The binder covers a patch of strands and loops on the bacterial molybdopterin synthase sulfur carrier subunit. Exposed hydrophobic side chains lie beside several glutamates, and the site extends onto the target's C-terminal tail. The binder is a nanobody, numbered sequentially along its chain. All structures and outcomes here are computed predictions, and none has been measured.

Target sequence: MKIKLLGFGIVREIFGNQSIEIDVDEGLTVSGLRGVLETKYPKMMSLKSYMIALDEEYADENQEISNLHEIAVIPPVSGG

Starting nanobody: EVQLVESGGGLVQPGGSLRLSCAASGFTNDASNESWVRQAPGKGLEWIGRIRLSGRIDYNPSLESLVTISRDNSKNTLYLQMNSLRAEDTATYYCARRVLNPDLGGRPMDYWGQGTTVTVSS

A model of the two together, with the target as the first chain:
Amino acid sequence: MKIKLLGFGIVREIFGNQSIEIDVDEGLTVSGLRGVLETKYPKMMSLKSYMIALDEEYADENQEISNLHEIAVIPPVSGG
Amino acid sequence: EVQLVESGGGLVQPGGSLRLSCAASGFTNDASNESWVRQAPGKGLEWIGRIRLSGRIDYNPSLESLVTISRDNSKNTLYLQMNSLRAEDTATYYCARRVLNPDLGGRPMDYWGQGTTVTVSS
Repeated sequence: MKIKLLGFGIVREIFGNQSIEIDVDEGLTVSGLRGVLETKYPKMMSLKSYMIALDEEYADENQEISNLHEIAVIPPVSGG
Repeated sequence: EVQLVESGGGLVQPGGSLRLSCAASGFTNDASNESWVRQAPGKGLEWIGRIRLSGRIDYNPSLESLVTISRDNSKNTLYLQMNSLRAEDTATYYCARRVLNPDLGGRPMDYWGQGTTVTVSS
């Protein structure tokens, strides 16, 4: 399935765009998405505590992702 | 400090139009949704609509034909355009912002303005 990821702050610079589209397997979890992102964009690994939100709520790591979700990748703002 | 300030309320005749503004200051991130909510006298809160993180706008279906939400990013200001106003649109109108910032303990933070009062009366 094809999913769209919205980047914020430094994540936009890492993506090279405000958003990206990637193809992922159906049934991918939030934790699985972190692995996909960190493989595709190694600089994501330098972010200590970025969060993934589904439909504007922070998501559980075991929650399944669908192509109907608005998916946001949100870095820490203060760096602390 | 973060601040949301509504303005543009007042007395308006039925059938009139009014544009409310919500000026935001002190917010340092761009991962937020922005909403308009109203409360008629003696009633609960009624959600009007929001701008999502994506920029998409959702409306309360019962109000969709009567209102338009927009934003001016250069002024960091959210707008609510209301048309064909009726007595039942008399309310205090609030803007709210939900901020997603992992530094704030891993939960979204909600901020509210003080409200601006609209009275629709002949």

In the starting model, CDR1 lies against the target's Phe8 and reaches Arg12 on a helix, while CDR2 forms salt bridges with the target's Glu56 and Glu70. CDR3 covers Met51, Tyr58 and Ile74 of the target and follows its tail from Pro75 to Ser78. This design is the first lead, and each candidate is made from the current lead and compared with it.

## Leu100Arg

Leu100 in CDR3 rests against the target's Glu56, Tyr58 and Ile74. With arginine in its place the candidate ranks worse, and the nanobody can no longer be placed reliably on the target. There are no new contacts to interpret, but a charged group probably fits poorly against Tyr58 and Ile74, even with a glutamate nearby.

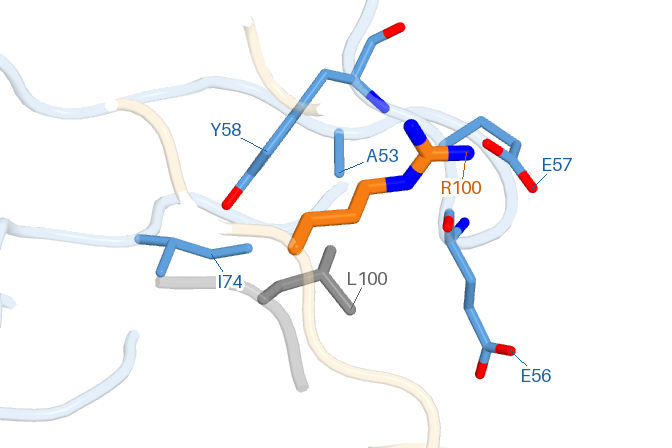
Leu100Arg is laid onto the earlier design's pose, with the old side chain gray, the new one orange, and target residues including Glu56, Tyr58 and Ile74 blue. Throughout, dashed lines are the polar contacts of just the one model drawn; the description keeps to bonds found in a majority of the models.

## Asp103Tyr

This CDR3 mutation replaces an aspartate that touches the target's Pro76 and hydrogen bonds to Ser78 and the backbone of Val77 and Ser78. Predicted binding is essentially unchanged, so the lead stays. Tyr103 gives up those bonds and leans on Val77, which loses its contact with the binder's Asn29. Either the bonds contribute little or the new packing makes up for them.

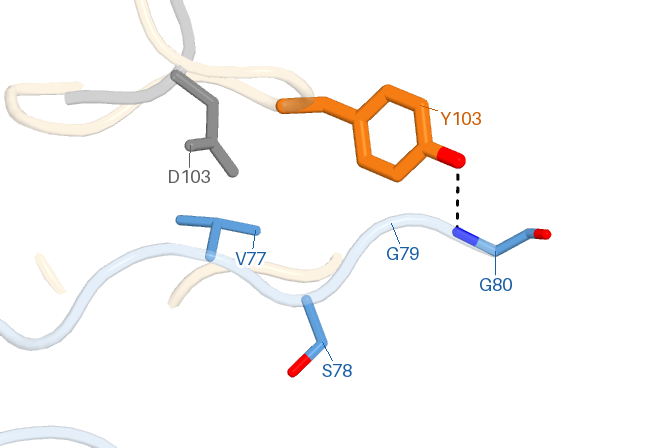
Asp103Tyr is shown beside target residues Val77 to Gly80, with the old binder laid onto the new pose.

## Ala31Phe with Arg107Gln

Ala31 in CDR1 sits against the target's Phe8 and Ile74, while Arg107 in CDR3 only grazes the target's Tyr58. Changing them to phenylalanine and glutamine, respectively, is predicted to weaken binding, and neither is kept. The model settles on no trustworthy arrangement. Crowding at position 31 is plausible, but this candidate cannot separate the two mutations.

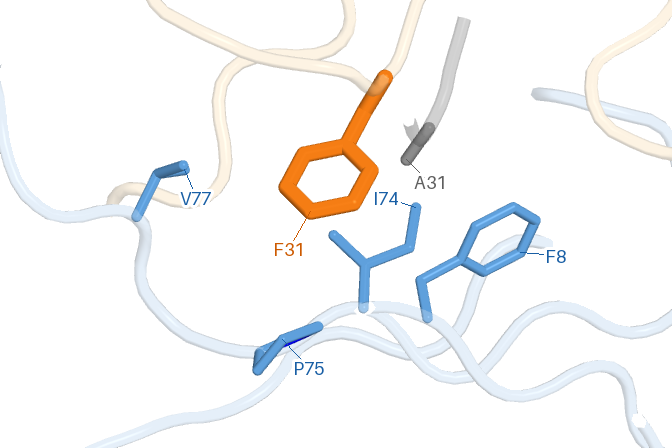
Ala31Phe is shown with the target's Phe8, Ile74, Pro75 and Val77.

## Leu100Phe with Pro102Ala

Both mutations fall in CDR3, where Leu100 meets the target's Glu56, Tyr58 and Ile74, and Pro102 meets its Met51, Ile74, Pro75 and Pro76. The modelled interaction gets much stronger, and this candidate becomes the current lead.

Phe100 keeps the leucine's partners. Ala102 fits against the target's Tyr50, Met51, Pro75 and Pro76 and makes a main-chain hydrogen bond with the backbone of Pro75. Elsewhere, the binder's Asp30 gains contact with the target's Phe8 and a hydrogen bond to the Gly9 backbone, while the binder's Ala31 leaves Ile74 and its Arg98 loses a salt bridge to Glu57. The aromatic ring may fill the hydrophobic surface better, and alanine supplies a backbone NH that proline lacks. Since the mutations arrive together, neither can take the credit alone.

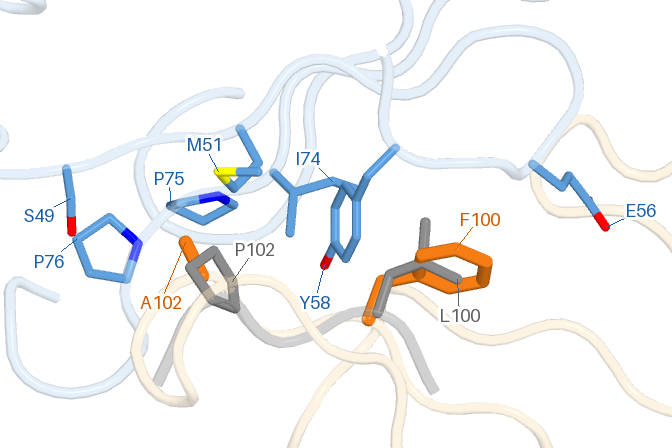
Leu100Phe and Pro102Ala appear among target residues including Met51, Tyr58, Ile74 and Pro75.

## Ala31Phe

In the current lead, Ala31 touches only the target's Phe8. Phenylalanine here, now as a single mutation, ranks worse. The ring reaches the target's Phe8, Gly9, Pro75 and Val77, but the binder's neighbouring Asp30 loses its hold on Phe8, Gly9 and Arg12. The added bulk seems to displace interactions worth more than those it brings.

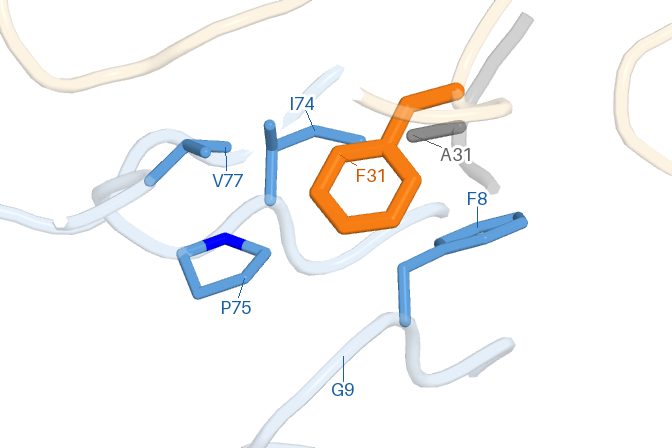
Ala31Phe is drawn with the target's Phe8, Gly9, Ile74, Pro75 and Val77.

## Asn33Asp

Asn33 in CDR1 lies against the target's Glu56 and hydrogen bonds to it. The aspartate candidate ranks about level with the lead and is not carried forward. Asp33 still touches Glu56, putting like charges close together, but the binder's Arg98 gains a salt bridge to that glutamate and a hydrogen bond to its backbone. These may offset the repulsion.

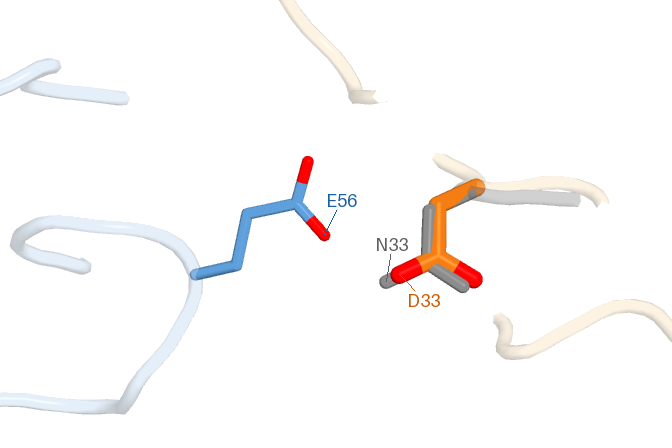
Asn33Asp is shown next to the target's Glu56.

## Arg107Asn

Asparagine replaces a CDR3 arginine that only brushes the target's Tyr58. The modelled interaction holds steady, and the lead is unchanged. Asn107 makes the same glancing contact, which suggests that this side chain's length and charge matter little.

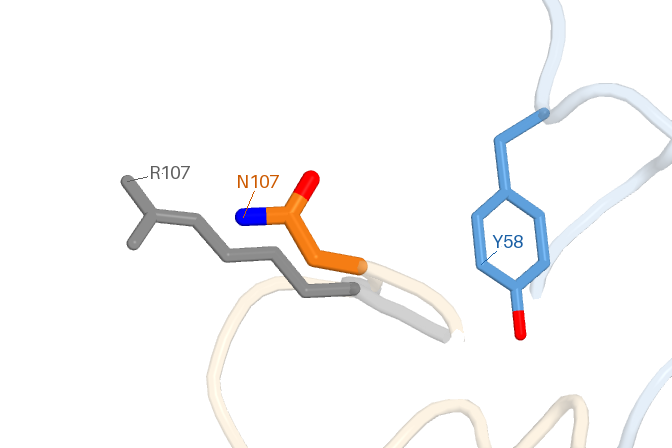
Arg107Asn is shown with the target's Tyr58.

## Pro108Met

Pro108, further along CDR3, rests on the target's Tyr58. Methionine is predicted to stabilize the complex and joins Phe100 and Ala102 in the current lead. Met108 keeps the Tyr58 contact, while the binder's Arg107 gains a backbone hydrogen bond to Tyr58 and its Ala102 now reaches the target's Ile74. Releasing the proline's backbone constraint may let the loop settle more closely.

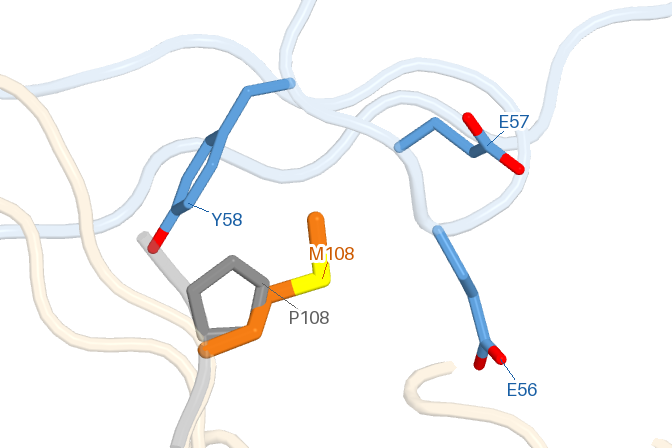
Pro108Met appears beside the target's Glu56, Glu57 and Tyr58.

## Asn33Lys

This mutation puts a positive charge where Asn33 hydrogen bonds to the target's Glu56. It is predicted to diminish binding sharply. Lys33 does form a salt bridge with Glu56, but the asparagine's close packing is gone, and the binder's Ala102 loses the target's Ile74. Since the similarly sized aspartate is tolerated, lysine may simply be too long, or may crowd the binder's Arg50, which already pairs with this glutamate.

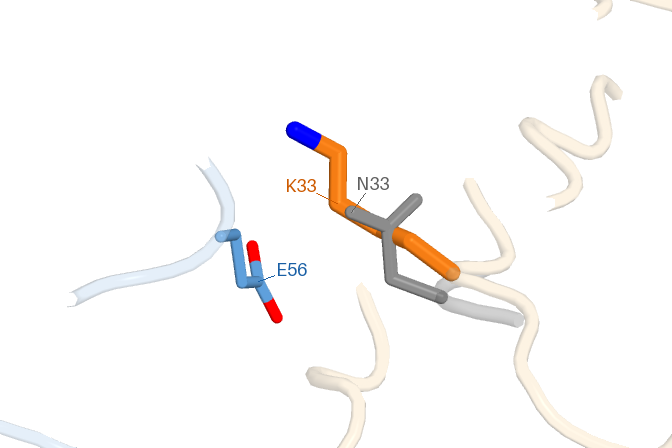
Asn33Lys is drawn with the target's Glu56.

## Ala102Phe

Ala102 nestles among the target's Tyr50, Met51, Ile74, Pro75 and Pro76, with its backbone bonded to that of Pro75. With phenylalanine here, the candidate ranks far worse. Phe102 touches the target's Ser49, Met51 and Pro76 but loses the backbone bond. The binder's Asp103 also lets go of Pro76 and the Val77 backbone, and its Arg107 loses the bond to Tyr58. The ring is probably too large for the recess and shifts the loop.

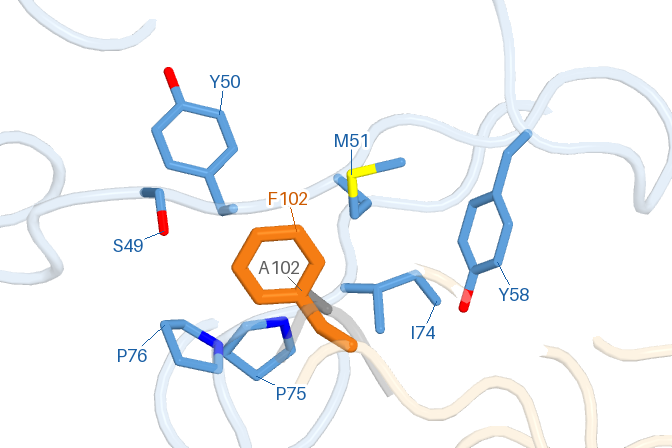
Ala102Phe is shown among target residues including Ser49, Met51, Pro75 and Pro76.

## Ala102Tyr

Tyrosine replaces the same alanine, in its niche between the target's Met51 and Pro75. The modelled interaction gets much weaker. Tyr102 contacts the target's Ser49, Tyr50, Met51 and Pro76, but no longer Ile74 or Pro75. The binder's Asp103 again leaves Pro76, and its Arg107 loses the Tyr58 bond. Size is the likely problem, and a hydroxyl does not relieve it.

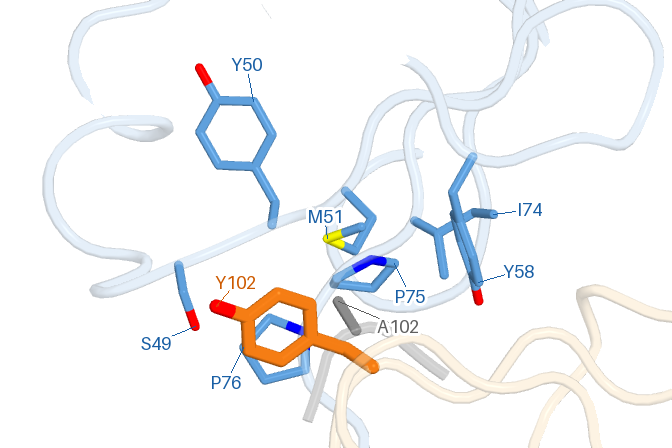
Ala102Tyr appears with target residues including Ser49, Tyr50, Met51 and Pro76.

## Ala102Ser

Serine adds just a hydroxyl to the Ala102 methyl group, whose target neighbours include Met51, Ile74 and Pro76. The mutation is predicted to destabilize the complex severely, so alanine stays. Ser102 hydrogen bonds to the backbone of the target's Ser49 and Pro75 and still touches Tyr50 and Met51. Packing against Ile74, Pro75 and Pro76 is lost, as is the bond from the binder's Arg107 to Tyr58. This recess appears to favor a side chain that is nonpolar as well as small.

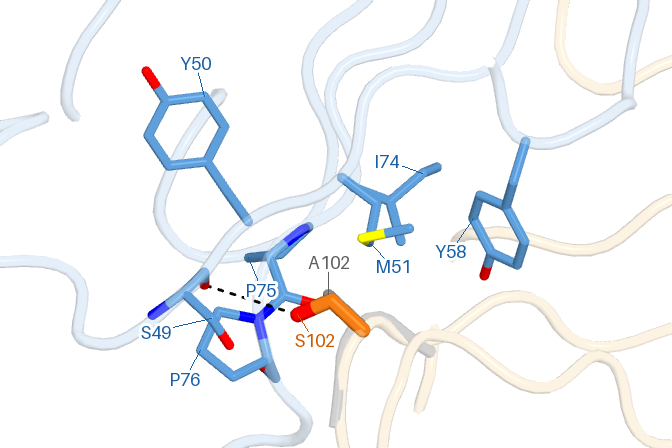
Ala102Ser is drawn among target residues including Ser49, Tyr50, Met51 and Pro75.

## Asp30Tyr

Asp30 in CDR1 touches the target's Phe8, hydrogen bonds to the Gly9 backbone and forms a salt bridge with Arg12. Substituting tyrosine is predicted to weaken binding. Tyr30 trades all of these for contact with the target's Val77, and CDR3 loses its links from Ala102 to Ile74, Asp103 to the Val77 backbone, and Arg107 to Tyr58. The ring apparently cannot replace what the carboxylate provides.

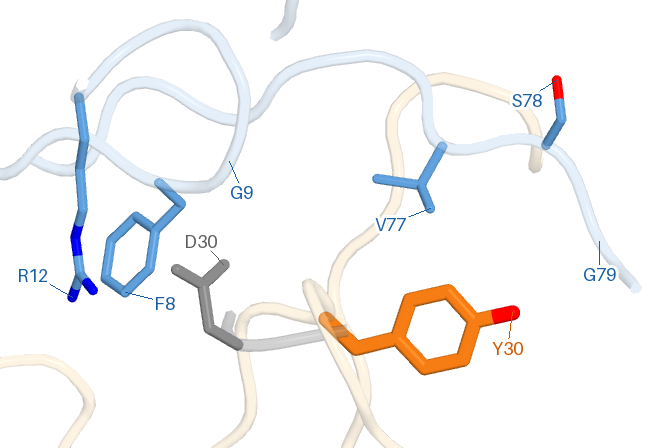
Asp30Tyr is shown with target residues including Phe8, Gly9, Arg12 and Val77.

## Gly105Ala

Gly105 in CDR3 makes only marginal contact with the target's Met51. Alanine leaves the ranking about where it was and is not adopted. Ala105 finds no lasting partner, and the binder loses the contact from Ala102 to Ile74 and the bond from Asp103 to the Val77 backbone. Those particular interactions therefore seem dispensable.

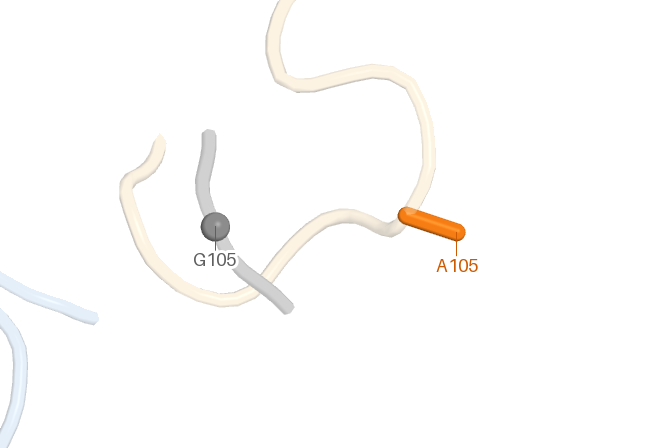
Gly105Ala is shown with the old binder laid onto the new pose and no target residue near enough to draw.

## Asp30Ile

A branched hydrophobic side chain replaces the aspartate that engages the target's Phe8, Gly9 and Arg12. The candidate ranks worse. Ile30 makes no persistent contact with the target, and in CDR3 Ala102 loses Ile74 and Arg107 loses its Tyr58 bond. Despite the nearby Phe8, this position seems to depend on polar interactions.

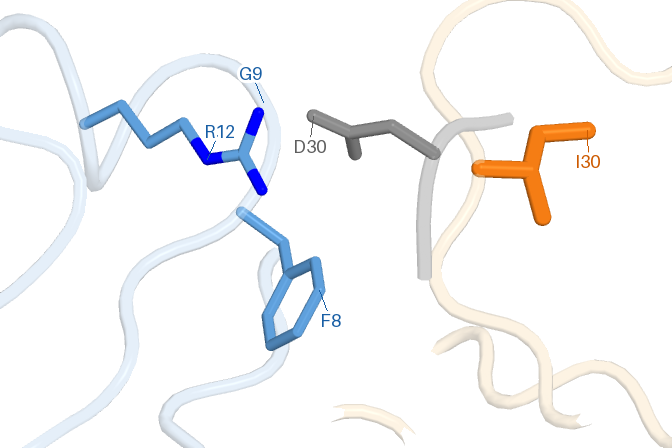
Asp30Ile appears with the target's Phe8, Gly9 and Arg12.

## Asp30Ala

Alanine removes the carboxylate that Asp30 presents to the target's Gly9 and Arg12, without adding bulk. The modelled interaction gets weaker, and the lead keeps its aspartate. Ala30 has no steady partner, while the rest of the interface is preserved. This is the cleanest indication that the aspartate's own contacts matter.

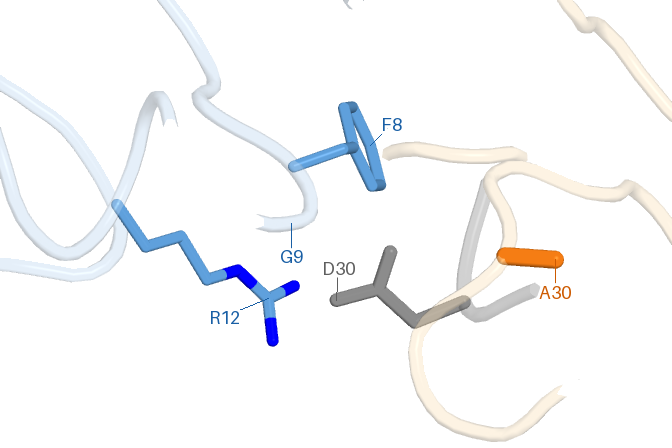
Asp30Ala is drawn with the target's Phe8, Gly9 and Arg12.

## Ser54Arg

Ser54 in CDR2 hydrogen bonds to the target's Glu70. Arginine at this position ranks far worse, and the predicted placement of the nanobody becomes unreliable, so contacts cannot explain the result. One possibility is that the long side chain does not fit where serine does, despite its complementary charge.

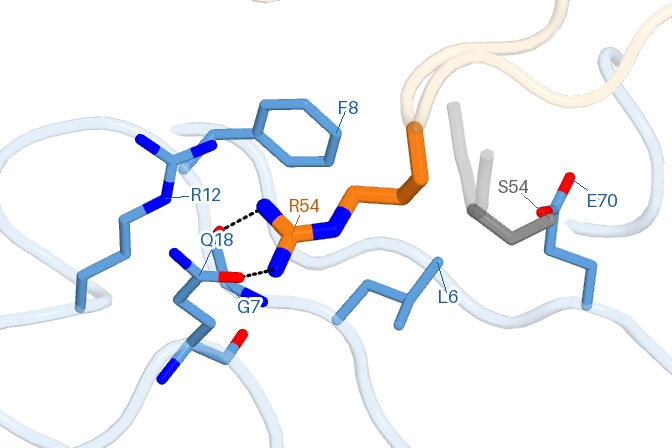
Ser54Arg is shown with target residues including Leu6, Phe8, Arg12 and Glu70.

## Arg50Lys

Arg50 in CDR2 forms a salt bridge with the target's Glu56. Exchanging it for lysine is predicted to boost binding, and the candidate becomes the current lead. Lys50 makes the same salt bridge, so the contacts do not account for the gain. Its smaller charged group may fit more easily among the binder residues gathered around Glu56.

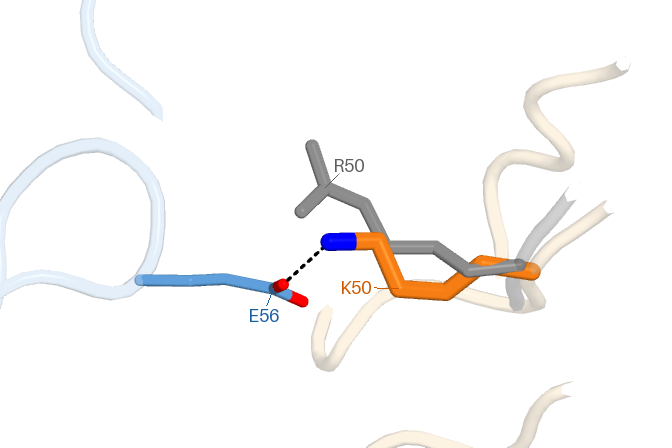
Arg50Lys appears beside the target's Glu56.

## What the predictions favor

The best design overall carries Arg50Lys, Leu100Phe, Pro102Ala and Pro108Met. It ranks far better than the start, and its interface is predicted with confidence.

Final nanobody: EVQLVESGGGLVQPGGSLRLSCAASGFTNDASNESWVRQAPGKGLEWIGKIRLSGRIDYNPSLESLVTISRDNSKNTLYLQMNSLRAEDTATYYCARRVFNADLGGRMMDYWGQGTTVTVSS

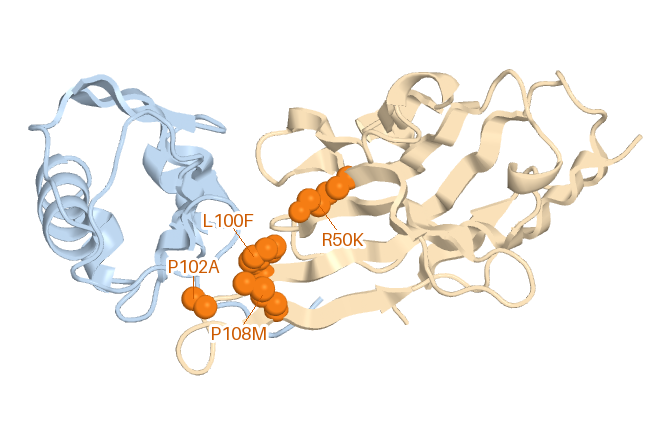
The whole final complex is shown with the target pale blue, the binder pale orange, and the side chains that differ from the start as orange spheres.

The predictions favor a CDR3 that lies closely over the target's Met51, Tyr58, Ile74 and Pro75. Phenylalanine at binder position 100 and alanine at 102 do this well as a pair, with methionine preferred to proline at 108. Position 102 appears to need a small nonpolar side chain that lets its backbone pair with Pro75. Positions 103, 105 and 107 each tolerate the single mutation tried there.

Around that core, the models favor aspartate at binder position 30 for the target's Gly9 and Arg12, with a small residue at 31 against Phe8. The target's Glu56 is best served by lysine at binder position 50 and a short polar side chain at 33. Its Glu70 is held by the binder's Ser54, alongside salt bridges from Arg52 and Arg56.

The changes to avoid are aromatic bulk at binder positions 31 and 102, a hydroxyl at 102, and loss of the carboxylate at 30. Long positive side chains at 33, 54 or 100 are also predicted to weaken binding, even though each of those positions lies beside a target glutamate.